Researcher: The target is a bacterial fasciclin domain-containing protein: MTDIIDTTIQAGSLNTLVTAIETASLVNILKGTGPFTLFAPTDDAFGKLPKGVVNELLKDISKLKKILAYHVLTGKVMAAAITKMKTIKTVESSKIKINVPTDTKNIKVNDSIVTTFDVAADNGVIHIIDTVLTPASILL

The starting design is an antibody Fv: VH: QVQLQESGPGLVKPSQTLSLTCSFSGFSLSTGDVAVGWIRQPSGKGLEWLAHILLDDLKFYNPSLKSRLTISKDTSKNQVSLKITSVTAADTAVYFCAHFDIRKQAFDYWGQGTLVTVSS VL: DIQMTQSTSSLSASVGDRVTITCRASQSIDGDLNWYQQKPGKAVKLLIYYASKLQSGVPSRFSGSGSGTDYTLTISSLQQEDFATYFCQQDDDYPWTFGQGTKLEIK

Computed backbone of the complex, before any changes:
Amino acid sequence: MTDIIDTTIQAGSLNTLVTAIETASLVNILKGTGPFTLFAPTDDAFGKLPKGVVNELLKDISKLKKILAYHVLTGKVMAAAITKMKTIKTVESSKIKINVPTDTKNIKVNDSIVTTFDVAADNGVIHIIDTVLTPASILL
Amino acid sequence: QVQLQESGPGLVKPSQTLSLTCSFSGFSLSTGDVAVGWIRQPSGKGLEWLAHILLDDLKFYNPSLKSRLTISKDTSKNQVSLKITSVTAADTAVYFCAHFDIRKQAFDYWGQGTLVTVSS
Amino acid sequence: DIQMTQSTSSLSASVGDRVTITCRASQSIDGDLNWYQQKPGKAVKLLIYYASKLQSGVPSRFSGSGSGTDYTLTISSLQQEDFATYFCQQDDDYPWTFGQGTKLEIK
């Protein structure tokens, strides 16, 4: 039995995301029934943010929750469904744009490349991404 | 069974703070798939979205009201409150609270509404 | 802000008629449009979400269609209980906005 949170921890490269979810008090929610889809930025994805931005984000819980909610979809949205969409609405309720290049290798959600699709969890699915997603209302 | 009911003061004097309460049952705001929103309707006019709340404390506001709005959830009661500061006659309306389904992206259950009049 | 326009404020029709109510967005909203019914003394009721999906418990005589900027609500055979005001609402971008309403009156 491995929920989205346990699966994220087990990946080993998503530690900043785990800290962010804990800091935003979203652990119990994401361990809930779901199903959920999580776009999970890697530690390297967080490393692309300007120096100090992650630390400031961890101190601003309201902003942190909005950004994290922008990474979460309701429902189990597998890669096969994503590739048929132009946009997806998040729990934050803003849109993510889907770009499916003709070579199908570098599928993007906004400007972020999905590096691993369809990481299974008991209450949903994880798609690992190389850049942190931000809604239009938030500048990092 | 999803149910919502508004309560409010009925009459508020200009410049005071309007406080509204939405009592609800049949769902939880901590699940991530539901929000509670506030919508108002001035007499004979259309509907205006004011604010909504999900994940217990993730809040969104209509920018047209210039931060006069505060939405919050009472964790000890299934209640959401809305406060509007510095009210004027333009704030006279029927106020609704409503259940917003995140997957549908729609207000799928509404309360009956409560009339608030701003008058001297 | 995305403006929602219902060009007809009031519409008269008879029981049994096919009725079409229109809604136009100031920019493309990608099907992010809902339809609501408001009757005097009753709670507002969701009819249609995501342009064309019927809410549970809503009679099948209600249907929605459209794309881009132009959307319609259709009542295929008007019933006495359908006398109401109908609102469209977009959830494509904040702030979420409503049309001004179309009052459907029975002749």

How does it sit?

Modeller: Structures and outcomes here are computed, not measured, with each effect reflecting how a structure predictor rates the interface. Numbering is sequential along each chain, and residues without a chain label belong to the target.

Heavy-chain L55 rests on target L26 and I29, while heavy-chain D57, L58 and F60 cover the helix bearing K65 and K66. Light-chain aspartates form salt bridges with target K89 and K95.

Researcher: What does heavy-chain T31F do?

Modeller: The threonine grazes I29 and F36. Predicted affinity falls sharply, and the mutant has no reliable pose. The ring may not fit there.

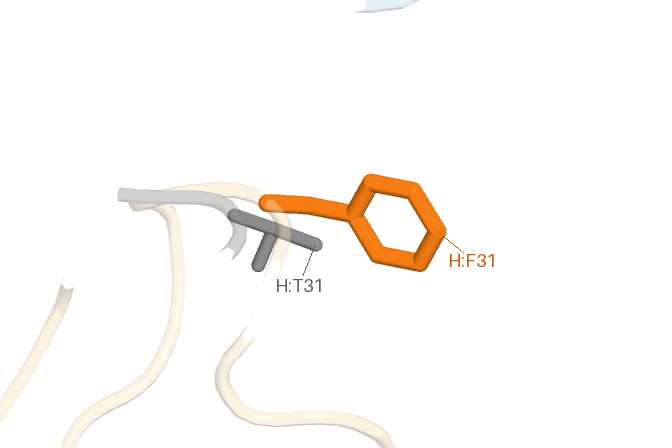
Heavy-chain T31F, old side chain gray and new orange; target residues, blue in other close-ups, are too distant to draw. In every panel, a dashed line is a polar contact in that particular model; some don't hold up in repeat predictions, and the text doesn't count them.

Researcher: And light-chain Y94H?

Modeller: The tyrosine hydrogen-bonds to the E92 backbone. Computed binding goes down. Histidine only brushes S93, perhaps being too short to keep that bond. Heavy-chain contacts with target L26 and S93 also disappear, though one with T74 appears.

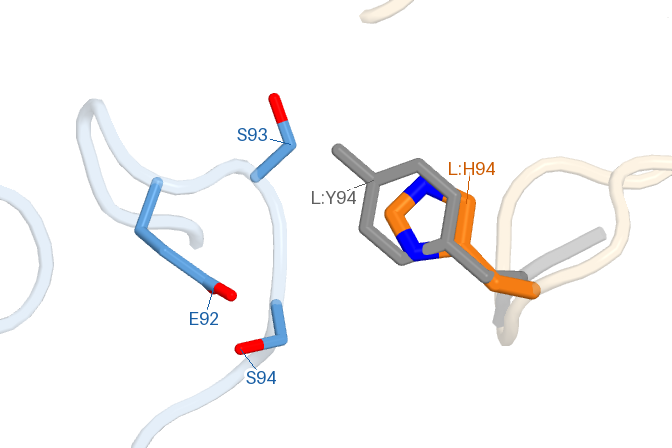
Light-chain Y94H beside target E92, S93 and S94.

Researcher: What about heavy-chain F100W and R103T with light-chain D30E?

Modeller: The phenylalanine skims S93, the arginine skims T74, and the aspartate pairs with K95. The modelled interface deteriorates badly. No dependable pose emerges, and no single substitution can be blamed.

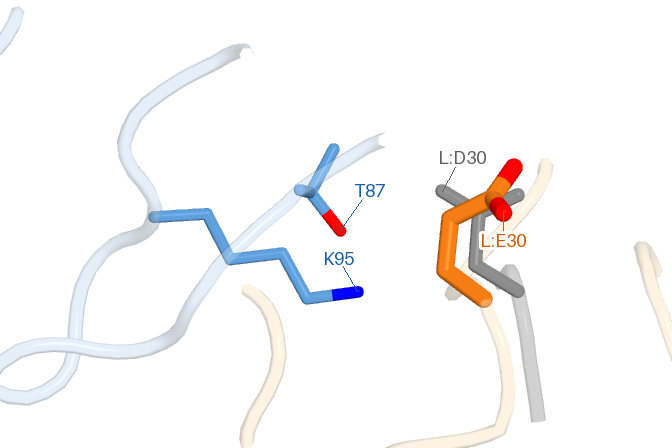
Light-chain D30E near target T87 and K95.

Researcher: How do heavy-chain G32F, F60E and I102L fare?

Modeller: The glycine lies loosely by I29, T74 and V91, the phenylalanine against K66 and E92, and the isoleucine on T74. Predicted affinity rises, making this mutant the parent sequence.

Heavy-chain F32 nestles among target L26, I29, L30, F36, V72 and V91, apparently filling a hydrophobic pocket. The glutamate forms a salt bridge with K66, despite the like charge of nearby E92, and the leucine meets V91. Heavy-chain L55 loses its L26 and K65 contacts, and heavy-chain Q105 its bond to S93. Burying the ring plausibly outweighs those losses, but this mutant cannot apportion credit.

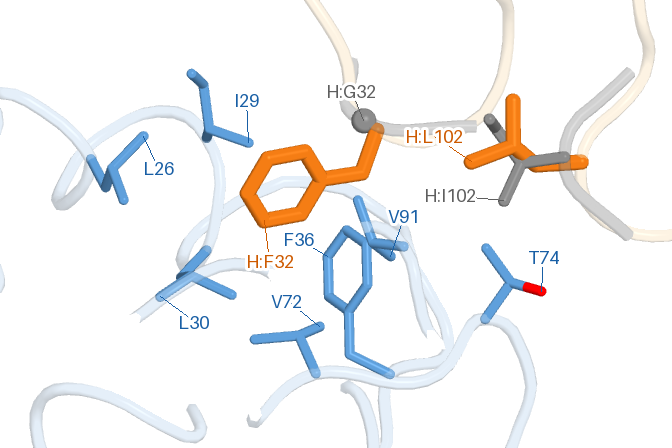
Heavy-chain G32F and I102L among target L26, I29, L30, F36, V72, T74 and V91.

Researcher: What if heavy-chain F32G alone restores the glycine?

Modeller: That removes the ring from the pocket, and computed binding goes down steeply. Glycine makes only glancing contact with I29 and V91, so the phenylalanine matters greatly in this parent sequence, probably by burying nonpolar surface.

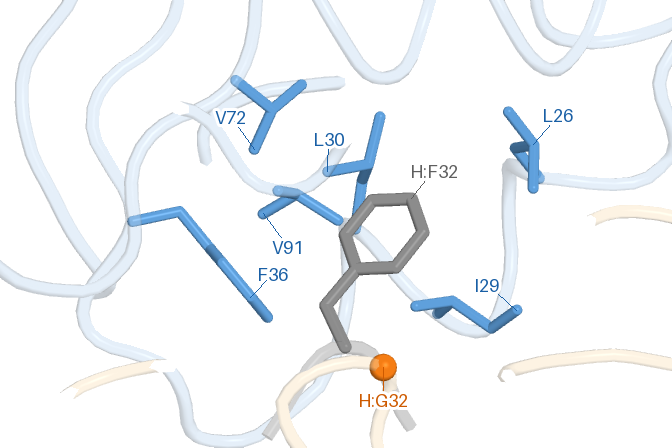
Heavy-chain F32G with target L26, I29, L30, F36, V72 and V91.

Researcher: And heavy-chain F32K and L102I with light-chain D91T?

Modeller: The phenylalanine fills the pocket, the leucine touches V91, and the aspartate holds K89 by a salt bridge and a backbone hydrogen bond. Predicted affinity falls heavily, with no trustworthy pose. Putting a charge in the pocket and removing a partner of K89 could both contribute.

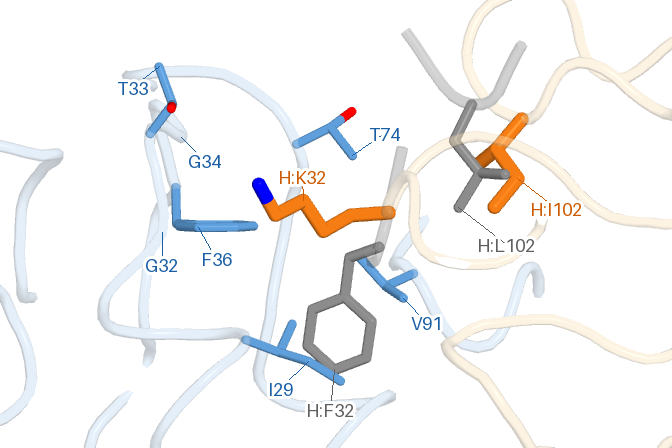
Heavy-chain F32K and L102I near target I29, F36, T74 and V91.

Researcher: What happens with heavy-chain L58F?

Modeller: The leucine lies against K65 and K66. The modelled interface deteriorates severely, and the antibody cannot be placed with confidence. A rigid ring may suit that helix face less well than a smaller, branched side chain.

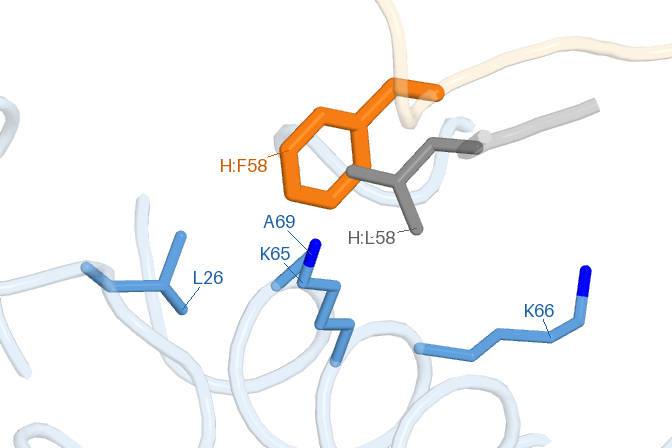
Heavy-chain L58F beside target L26, K65, K66 and A69.

Researcher: How about heavy-chain H52S and D57E with light-chain Y94T?

Modeller: The histidine grazes S93, the aspartate pairs with K65, and the tyrosine now rests on S93. Computed binding goes down. Glutamate keeps the salt bridge and reaches S62, but serine has no stable contact and threonine scarcely meets S93. Thinner packing there may be the cost.

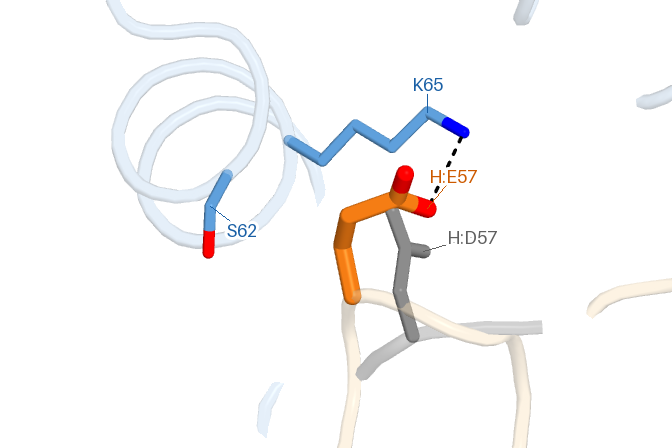
Heavy-chain D57E with target S62 and K65.

Researcher: What comes of heavy-chain T31L, F32T and L102A?

Modeller: The original residues respectively brush I29, fill the pocket and touch V91. Predicted affinity falls a long way. The new threonine reaches just F36 and V91, the other two make no lasting contact, and heavy-chain L58 leaves K65. An underfilled pocket is a likely contributor.

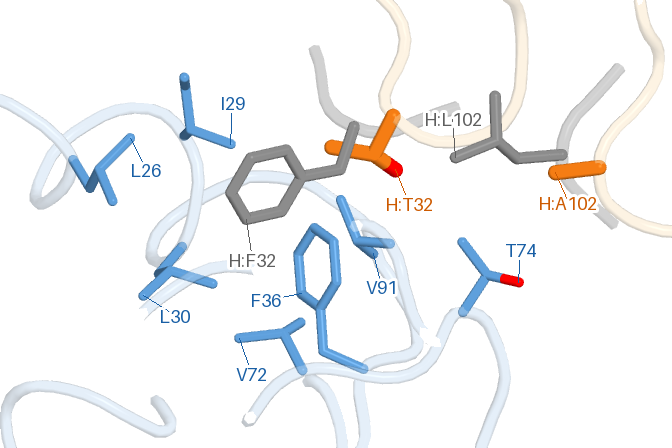
Heavy-chain F32T and L102A with target residues including F36, T74 and V91.

Researcher: And heavy-chain F32S with light-chain I29V and D93N?

Modeller: The phenylalanine occupies the pocket, the isoleucine skims K95, and the aspartate has no regular partner. The modelled interface deteriorates greatly. Serine retains only F36, while the light-chain pair remain peripheral. Heavy-chain D57 loses K65, though heavy-chain D56 gains a backbone hydrogen bond to it. The emptied pocket is again the main suspect.

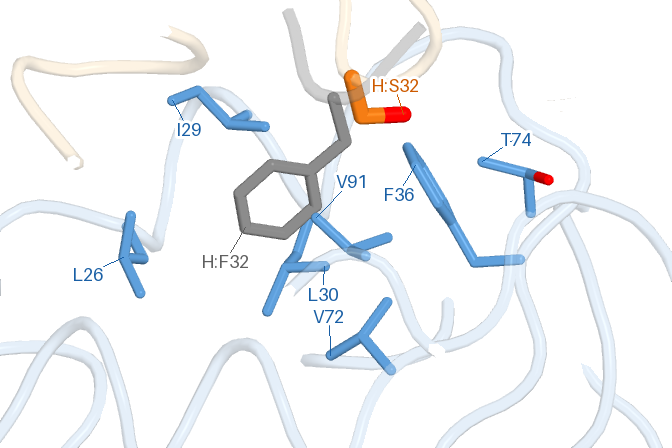
Heavy-chain F32S with target residues including I29, F36 and V91.

Researcher: What does heavy-chain E60N do?

Modeller: The glutamate pairs with K66, close to acidic E92. Computed binding goes down. Asparagine still hydrogen-bonds to K66, suggesting that the salt bridge is worth more than relief from repulsion by E92.

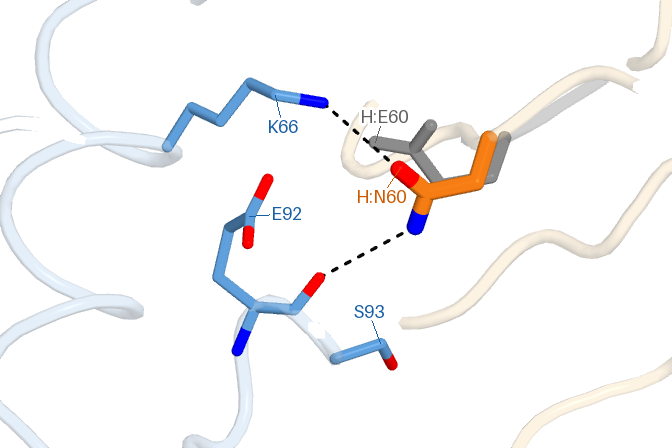
Heavy-chain E60N near target K66, E92 and S93.

Researcher: And light-chain D30T?

Modeller: In this parent sequence the aspartate only grazes T87 and K95. Predicted affinity holds about steady, and the substitution is not kept. Threonine hydrogen-bonds to K95, perhaps an even trade for a loose charge attraction.

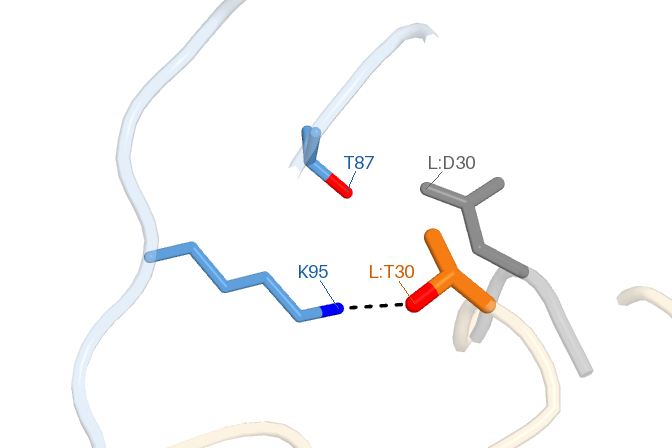
Light-chain D30T beside target T87 and K95.

Researcher: How does heavy-chain L58Y fare?

Modeller: It replaces the leucine lying along K65 and K66, and the modelled interface deteriorates. Tyrosine touches the same lysines, so the contacts do not explain the loss, though both aromatic residues tried here trail leucine.

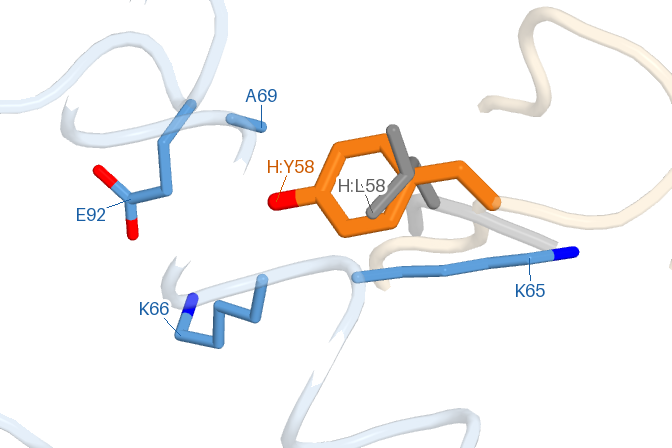
Heavy-chain L58Y with target K65, K66, A69 and E92.

Researcher: What about light-chain W96E?

Modeller: The tryptophan sits against S93. Computed binding goes up, and this mutant becomes the parent sequence. Glutamate forms a salt bridge with K89, probably suiting this lysine-rich surface better than a bulky ring. Hydrogen bonds also appear from heavy-chain H52 to S93 and from heavy-chain R103 to the P35 backbone. K95 gains a backbone hydrogen bond with light-chain D92 but loses a salt bridge with light-chain D32.

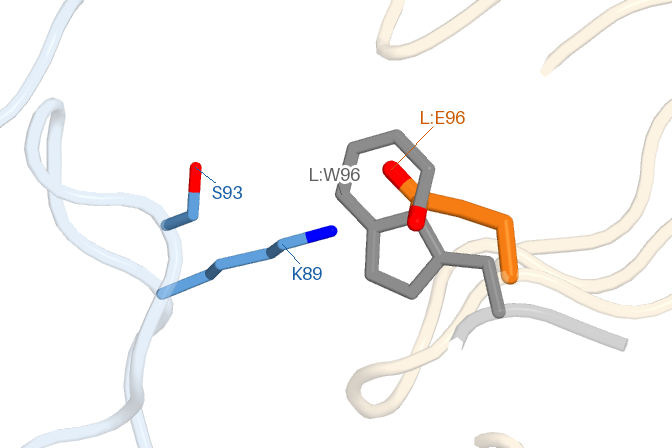
Light-chain W96E beside target K89 and S93.

Researcher: What does heavy-chain F32G do in this background?

Modeller: The ring being removed still spans the same pocket. Predicted affinity falls drastically, leaving no convincing pose. The added polar contacts apparently cannot replace that hydrophobic anchor.

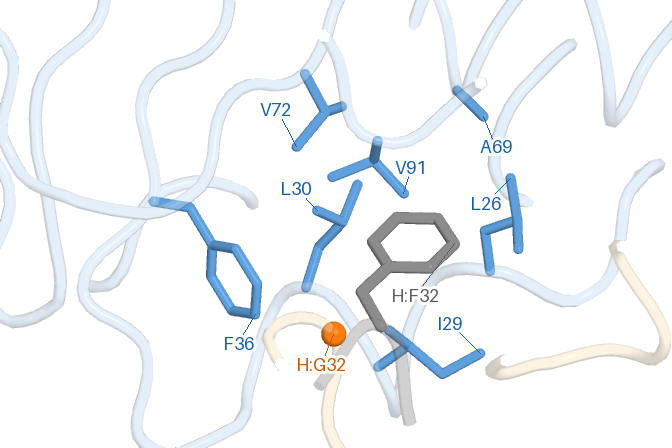
Heavy-chain F32G among target L26, I29, L30, F36, A69, V72 and V91.

Researcher: And heavy-chain D57K?

Modeller: The aspartate leans on K65 and forms a salt bridge with it. Computed binding goes down sharply, and the pose is uncertain. Reversing the charge probably turns attraction into repulsion.

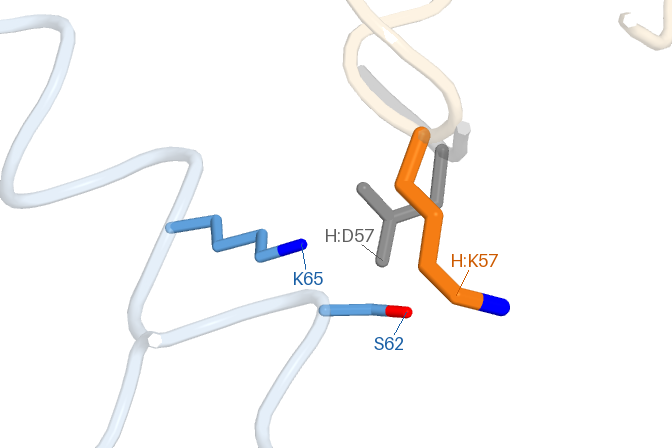
Heavy-chain D57K near target S62 and K65.

Researcher: Which design is best overall?

Modeller: The one carrying heavy-chain G32F, F60E and I102L with light-chain W96E. Its interface is confidently modelled, and its predicted affinity is far above the starting design's: VH: QVQLQESGPGLVKPSQTLSLTCSFSGFSLSTFDVAVGWIRQPSGKGLEWLAHILLDDLKEYNPSLKSRLTISKDTSKNQVSLKITSVTAADTAVYFCAHFDLRKQAFDYWGQGTLVTVSS VL: DIQMTQSTSSLSASVGDRVTITCRASQSIDGDLNWYQQKPGKAVKLLIYYASKLQSGVPSRFSGSGSGTDYTLTISSLQQEDFATYFCQQDDDYPETFGQGTKLEIK

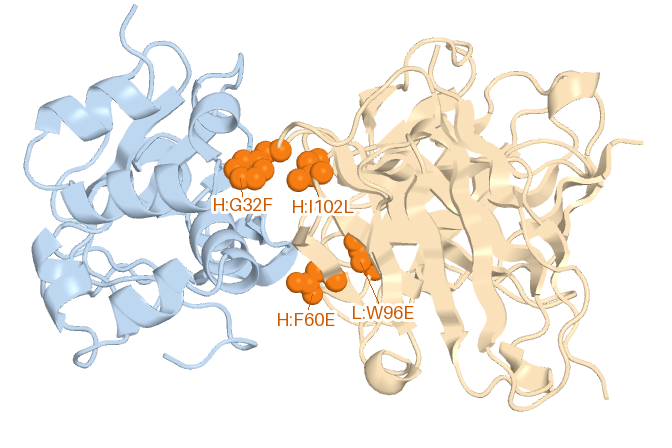
The final complex, target pale blue and binder pale orange, with side chains that differ from the start as orange spheres.

Researcher: What does this target want from a binder?

Modeller: The predictions favor a hydrophobic anchor supported by acidic side chains. The anchor is phenylalanine at heavy-chain 32, in the pocket formed by target L26, I29, L30, F36, V72 and V91. Leucine is preferred at heavy-chain 58, and heavy-chain L55 and L102 add packing, though neither is tested alone.

The acids meet the target's lysines: heavy-chain D57 pairs with K65, heavy-chain E60 with K66, light-chain D91 and E96 with K89, and light-chain D92 with K95. Peripheral light-chain D30 tolerates threonine, whereas light-chain 94 does better as tyrosine than histidine.

In the heavy chain, the predictions argue against small or polar residues at 32, phenylalanine at 31, aromatic rings at 58, a positive charge at 57 and loss of the negative charge at 60.